# Shaping a minibinder around a target histidine

A histidine sits on a helix at the heart of this site, with an arginine beside it and a tyrosine about one turn along. The target is the methylated-DNA-[protein]-cysteine S-methyltransferase DNA binding domain-containing protein of Tuwongella immobilis, and the binder is a 69-residue miniprotein.

Target sequence: MFRVRNDGESNYDRIKRDVLAIVRDIPAGKVTTYAAIGAALDVMPRHVAYLLAMLTDLEQDDLPWYRVVGLAGKLSTTNPIRAGKQRAFLEAEGISFRGKWQIDAFDLVFFPIAPAAE

Starting binder: QAEIFSKRNLEFFMEMLKKAYELMKKNPKFEDLLKEFEKLRKKFKKNPTEELFDKLYEIMMKAINIEKQ

In silico complex, binder last:
Amino acid sequence: MFRVRNDGESNYDRIKRDVLAIVRDIPAGKVTTYAAIGAALDVMPRHVAYLLAMLTDLEQDDLPWYRVVGLAGKLSTTNPIRAGKQRAFLEAEGISFRGKWQIDAFDLVFFPIAPAAE
Amino acid sequence: QAEIFSKRNLEFFMEMLKKAYELMKKNPKFEDLLKEFEKLRKKFKKNPTEELFDKLYEIMMKAINIEKQ
Repeated sequence: MFRVRNDGESNYDRIKRDVLAIVRDIPAGKVTTYAAIGAALDVMPRHVAYLLAMLTDLEQDDLPWYRVVGLAGKLSTTNPIRAGKQRAFLEAEGISFRGKWQIDAFDLVFFPIAPAAE
Repeated sequence: QAEIFSKRNLEFFMEMLKKAYELMKKNPKFEDLLKEFEKLRKKFKKNPTEELFDKLYEIMMKAINIEKQ
């Protein structure tokens, strides 16, 4: 199980590719959670959040990273500037907020992630 | 044991630690943070604990916040 199956691609690289593929397919006006992505890929939600926080500027410009939120539609406030950008992007797509960092009517905008077929 | 120490998630976390090290090594502004990170990373490799996991994550998030200022 710890054997490298491809000398040029680590588990990290495969998991990142799979996370970004899921994120790319989230429709505008919808959101999903770190936990939903993590469950689909058998990865801790915290690791998913870190991967998205580590995206380069080019990757952030190319992917709807802001459509991934915490449980029940809470935005992460670890980086307040990023949280403000995330809220602005979501509002531009028609998502409403209740208070500062809580998506209103989260169940209506939640996009579920199917487990990977194996 | 906690899910953080499952084989899959531990392997993934160890790769994250390596990438965070390389990020911090590139810029002298991370010198003090990098020294603390390396000390904890070596301890974690020898004896992974939830406390060390949380401390290492805290440093990784600090480095991202500094990098993206």

All structures and binding changes described here are computed, and none is a laboratory measurement.

The binder's helices 1 and 3 meet around that histidine, the target's H47. Helix 1 also reaches target Y12, I15 and the D42–M44 loop, while helix 3 runs past target R46, Y50 and M54. Each mutant is built from and compared with the reference, meaning the best design so far. Substitutions always refer to the binder.

## 1. What does N9->R + D54->S do?

This mutant is predicted to impair binding. In helix 1, binder N9 touches target M44 and H47 and hydrogen-bonds to the M44 backbone. Arginine gives up that bond and H47, forming a salt bridge with target D42. In helix 3, serine reduces the salt bridge with target R46 to a hydrogen bond. Binder Y57 also loses its contacts with target Y50 and the H47 side chain, which may account for part of the cost.

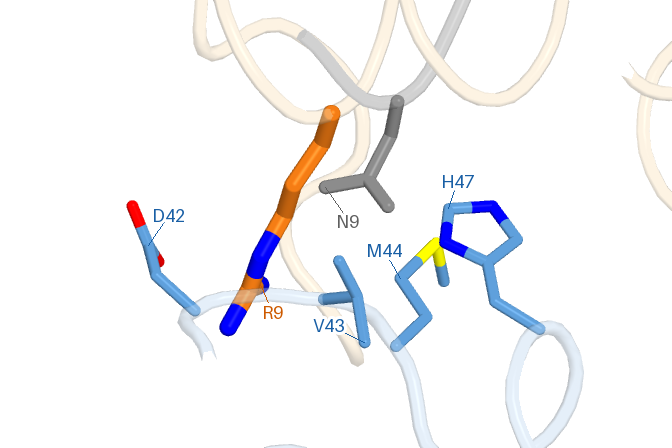
N9->R is shown with target D42, V43, M44 and H47, with the old side chain gray, the new one orange and target residues blue. In every panel, a dashed line is a polar contact in that particular model; the text follows the consensus of the predictions, so the two can differ.

## 2. How does F12->P + K68->L fare?

The pair is expected to hurt binding. Binder F12, in helix 1, nestles among target Y12, I15, V43, H47 and L51, whereas proline reaches only N11 and I15 and tends to distort helices. At the end of helix 3, leucine cannot make the hydrogen bond from binder K68 to the target's L55 backbone, and merely grazes N79. Either loss could matter.

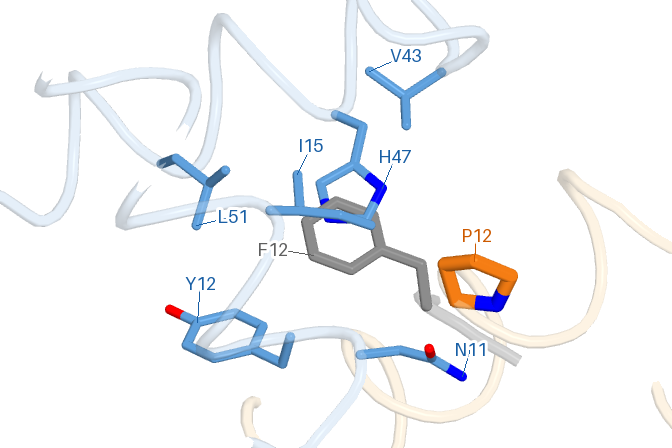
F12->P is shown with target N11, Y12, I15, V43, H47 and L51.

## 3. What follows from E11->D?

Predicted binding is essentially unchanged, so the reference stays. This helix 1 position only brushes target N11, before and after. Shortening an acid by one carbon at the edge of the interface apparently matters little.

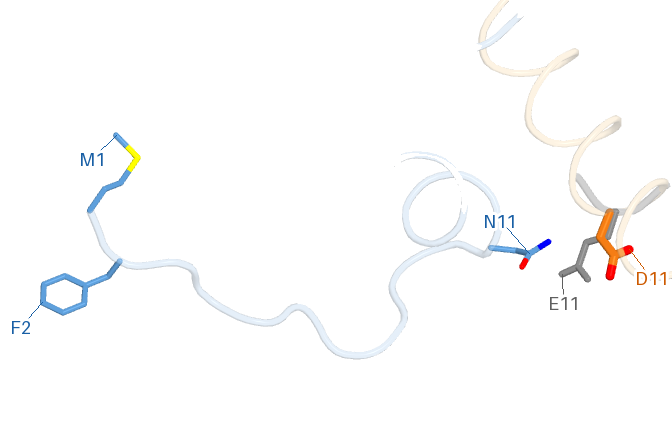
E11->D is shown with target M1, F2 and N11.

## 4. What is the effect of D54->Y?

This substitution is predicted to improve binding, and it is carried forward in a new reference. Binder D54 forms a salt bridge with target R46, and the tyrosine lies against that arginine instead. An aromatic ring can cover arginine's flat, charged end and its hydrocarbon stem. That may be worth more here than a charge pair competing with water.

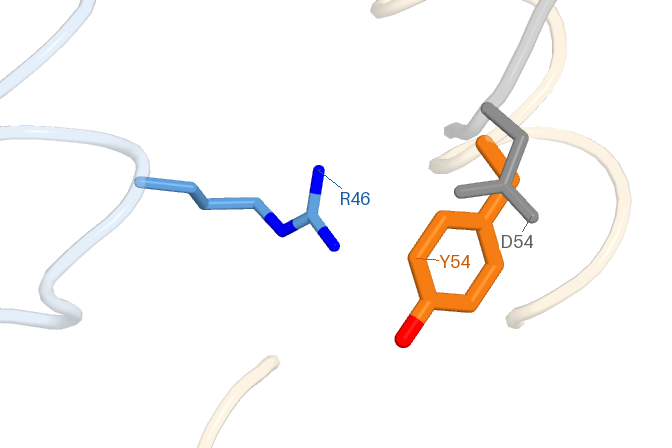
D54->Y is shown with target R46.

## 5. What happens with F53->L + Y57->F?

Together they are expected to hurt binding severely. Both sit in helix 3. Binder F53 touches target M44, R46 and H47, but leucine keeps only M44. Phenylalanine at 57 preserves the ring contacts with target R46, H47 and Y50, yet lacks a hydroxyl. The hydrogen bonds to the H47 side chain and the backbone of R46 and H47 disappear. Both substitutions loosen the hold on the same two target residues, and their shares cannot be separated.

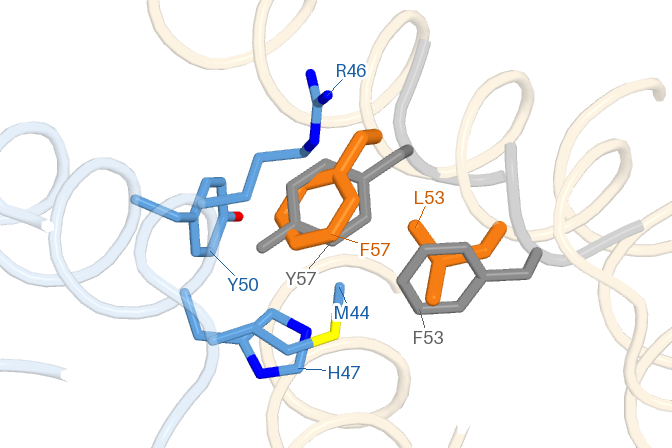
Y57->F + F53->L is shown with target M44, R46, H47 and Y50.

## 6. Where does K19->E + K68->T lead?

The prediction is that it greatly impairs binding. Position 19, in helix 1, still touches target Y12 despite the reversed charge. Threonine at 68 exchanges the bond to the target's L55 backbone for one to N79. Elsewhere, binder E3 leaves target M44 and binder N9 leaves H47. Losing two positive charges may contribute, but these modest contact changes do not explain so large a drop.

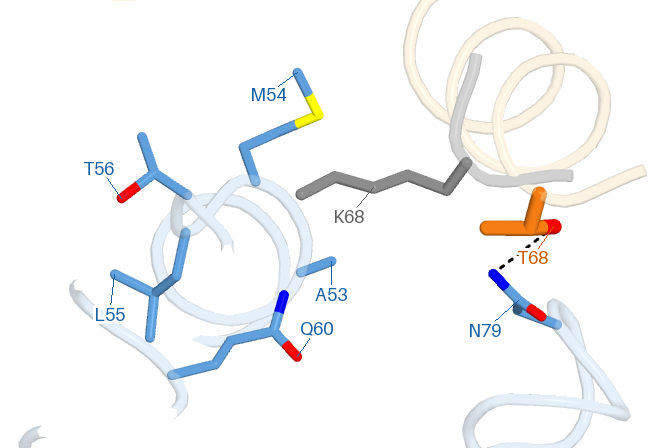
K68->T is shown with target A53, M54, L55, T56, Q60 and N79.

## 7. What does Y57->I do?

It is predicted to impair binding badly, and the mutant cannot be placed reliably on the target. In the reference, binder Y57 lies against target R46, H47 and Y50 and hydrogen-bonds to the first two. Isoleucine is shorter, branched near the backbone and nonpolar, so it probably replaces neither the ring's surface nor the hydroxyl's bonds.

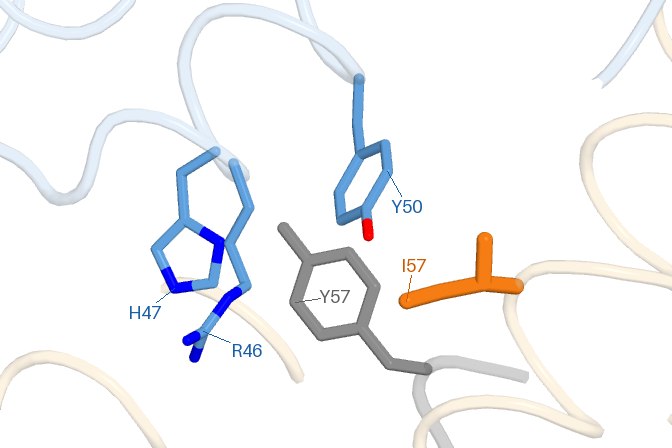
Y57->I is shown with target R46, H47 and Y50.

## 8. How does R8->L + E15->V compare?

This mutant is expected neither to help nor to hurt appreciably, and it is not kept. Binder R8, in helix 1, touches target I15 and D42 and hydrogen-bonds to the backbone of L41 and D42. Leucine loses the bonds but adds contacts with target N11 and V43. Further along the helix, valine at 15 touches target Y12 as the glutamate does. Extra packing may offset the lost bonds.

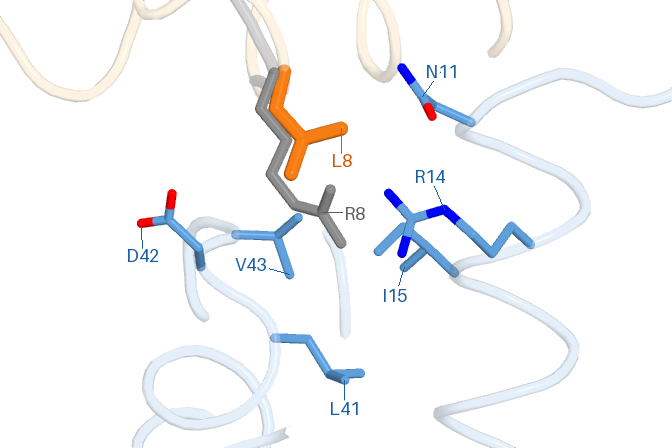
R8->L is shown with target N11, R14, I15, L41, D42 and V43.

## 9. What comes of Y57->L?

Leucine here is expected to hurt binding greatly, again leaving no dependable model of the complex. It suits helices better than isoleucine does, so branching near the backbone is unlikely to be the whole problem. Both lack the ring and hydroxyl that tyrosine presents to target R46, H47 and Y50.

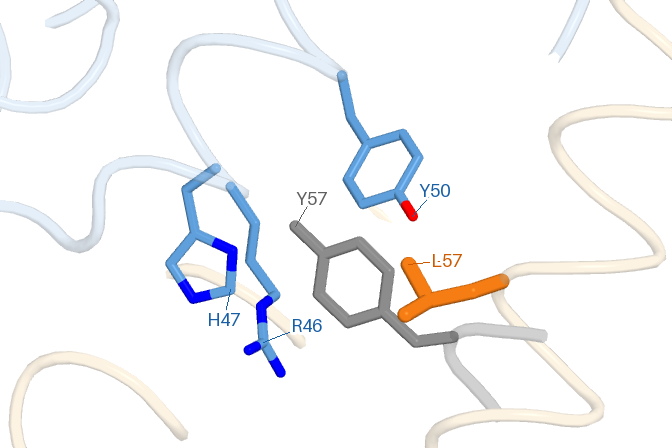
Y57->L is shown with target R46, H47 and Y50.

## 10. What happens with E3->A + F12->H?

The combination is predicted to impair binding sharply, and the binder's placement becomes too uncertain to read new contacts. In the reference, binder E3 touches target M44 from the N-terminal loop, while binder F12 sits among target Y12, I15, H47 and L51. Putting a smaller, polar ring into that largely hydrophobic patch is the likelier cause, although neither substitution is tested alone.

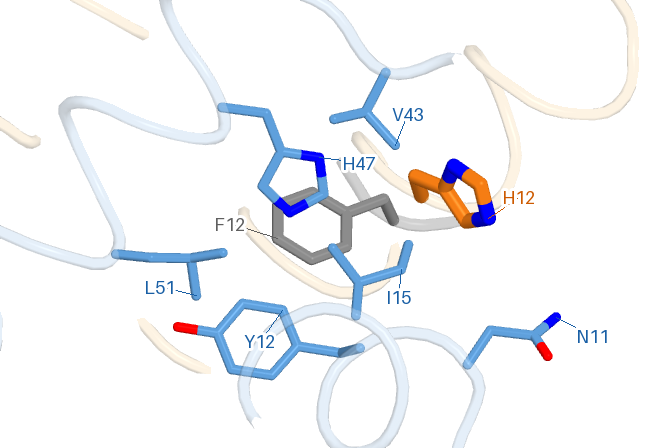
F12->H is shown with target N11, Y12, I15, V43, H47 and L51.

## 11. What is the effect of I4->V?

The substitution is expected to hurt binding. Both side chains touch target M44 from the binder's N-terminal loop, and binder F12 even gains a contact with target V43. The contacts offer no clear explanation, though valine, one carbon smaller, may cover the methionine less fully.

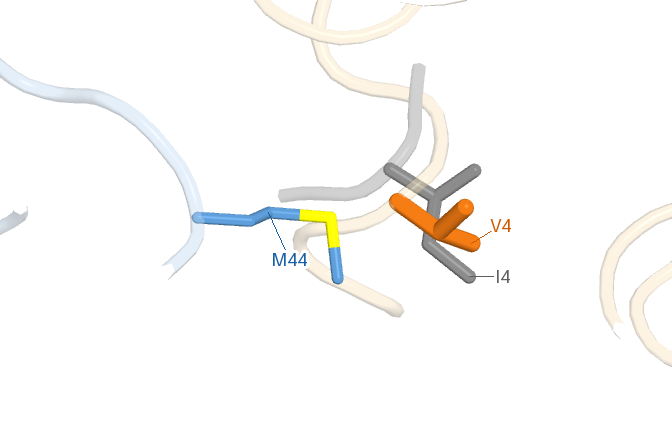
I4->V is shown with target M44.

## 12. How does F53->L + Y54->F fare?

This mutant is predicted to impair binding. Leucine at 53 loses target R46 and only skims M44 and H47, while phenylalanine at 54 still rests against R46. Binder E3 and N9 also slip off target M44. Both mutants containing F53->L thin its contacts and fall behind, suggesting that the ring matters, but the missing hydroxyl at 54 could contribute here.

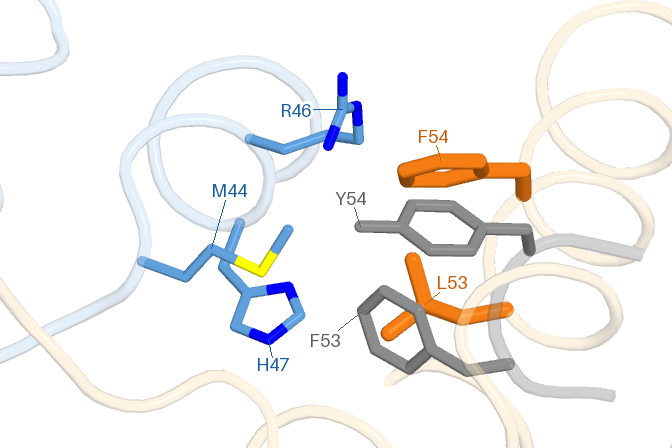
F53->L + Y54->F is shown with target M44, R46 and H47.

## 13. What follows from M16->L + N27->D?

The pair is expected to help binding, and both substitutions join the reference. Leucine at 16, in helix 1, touches the same target rings as methionine: Y12, H47 and Y50. Being less flexible, it may fill that space at a lower cost in lost motion. Position 27 lies in a loop and has no lasting contact with the target in either form.

Binder F12 gains target V43, while binder Y57 loses its bonds to the target backbone but keeps the one to the H47 side chain. Those backbone bonds thus seem dispensable. Neither substitution can be credited separately.

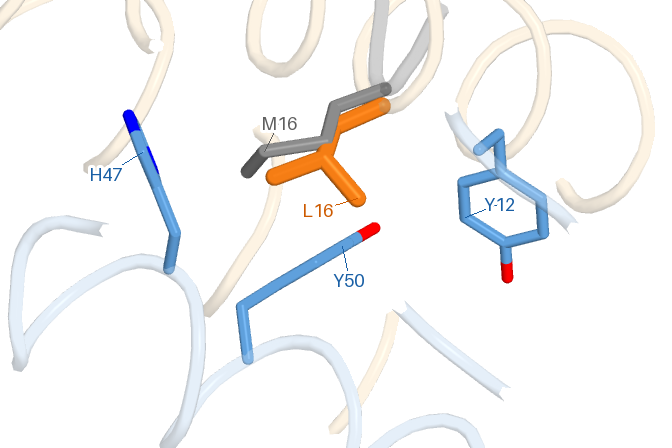
M16->L is shown with target Y12, H47 and Y50.

## 14. What does Y57->I do in this reference?

It is again predicted to impair binding severely, with no trustworthy placement of the binder. The tyrosine being replaced now makes no bonds to the target backbone. Its value therefore probably lies in its ring contacts with target R46, H47 and Y50 and its remaining hydrogen bond to H47.

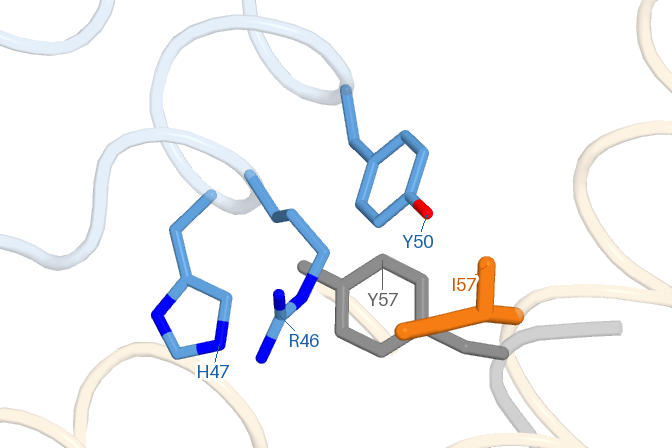
Y57->I is shown beside target R46, H47 and Y50.

## 15. How does E58->D + I64->V compare?

Predicted binding stays about level, and the reference is retained. Both positions lie in helix 3. Neither acid at 58 engages the target consistently, and valine at 64 keeps isoleucine's contacts with target Y50, A53 and M54. Binder K68 gains contact with target M54, while binder N65 loses a hydrogen bond to the target's T78 backbone. This patch appears to accept a smaller hydrophobic side chain.

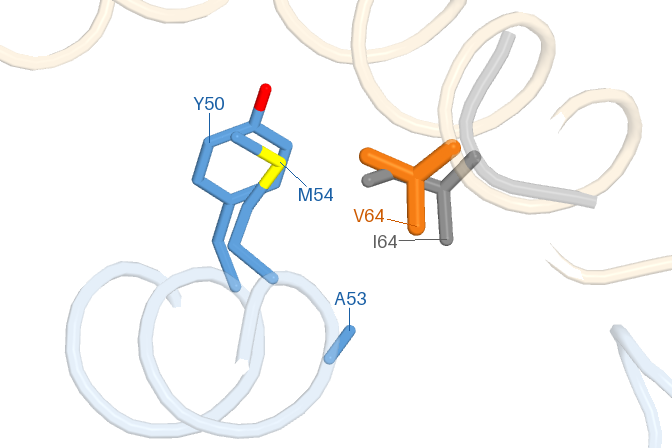
I64->V is shown with target Y50, A53 and M54.

## 16. What comes of R8->F?

Phenylalanine here is expected to hurt binding greatly. It touches target N11, I15 and V43, but loses contact with D42 and arginine's bonds to the L41 and D42 backbone. Binder N9 and F12 both lose target V43. The mutant with leucine at 8 also lacks those bonds and holds level, so their loss is probably not the whole explanation. The rigid ring may crowd its neighbours away from the target loop.

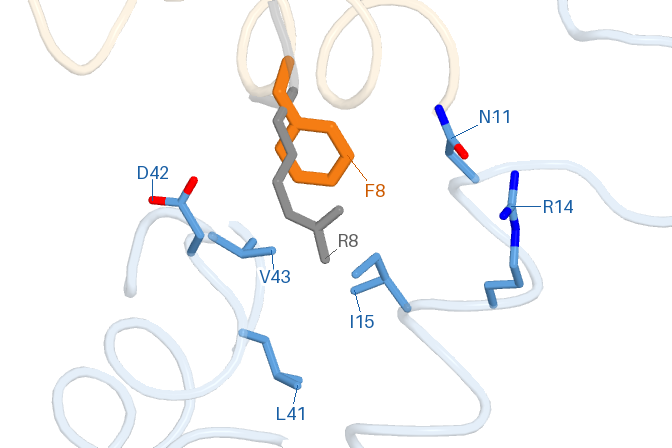
R8->F is shown with target N11, R14, I15, L41, D42 and V43.

## The best design and what the target wants

The best design carries M16->L + N27->D + D54->Y. It has a confidently modelled interface and is predicted to bind far better than the starting design.

Final binder: QAEIFSKRNLEFFMELLKKAYELMKKDPKFEDLLKEFEKLRKKFKKNPTEELFYKLYEIMMKAINIEKQ

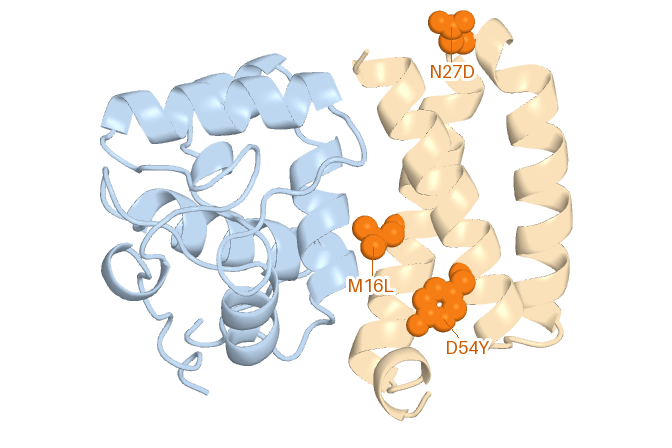
The whole final complex is shown with the target pale blue, the binder pale orange and side chains that differ from the start as orange spheres.

The predictions favor aromatic side chains around target R46, H47 and Y50. The clearest case is binder Y57, which supplies both a ring and a hydrogen bond to H47. At binder position 54, tyrosine is preferred to aspartate against target R46. Binder F53 and F12 also appear worth keeping, though that evidence comes from paired substitutions.

Around this core, the predictions favor isoleucine at binder position 4 against target M44, and leucine at 16 when accompanied by aspartate at 27. Position 8 suits arginine, or leucine alongside valine at 15. Positions 11, 58 and 64 appear to tolerate conservative shortening. Binder N9, K19 and K68 are best retained, since every paired mutant that changes them loses ground.

The predictions argue most directly against isoleucine or leucine at binder position 57, phenylalanine at 8 and valine at 4. With less certainty, they also disfavor proline or histidine at 12 and leucine at 53.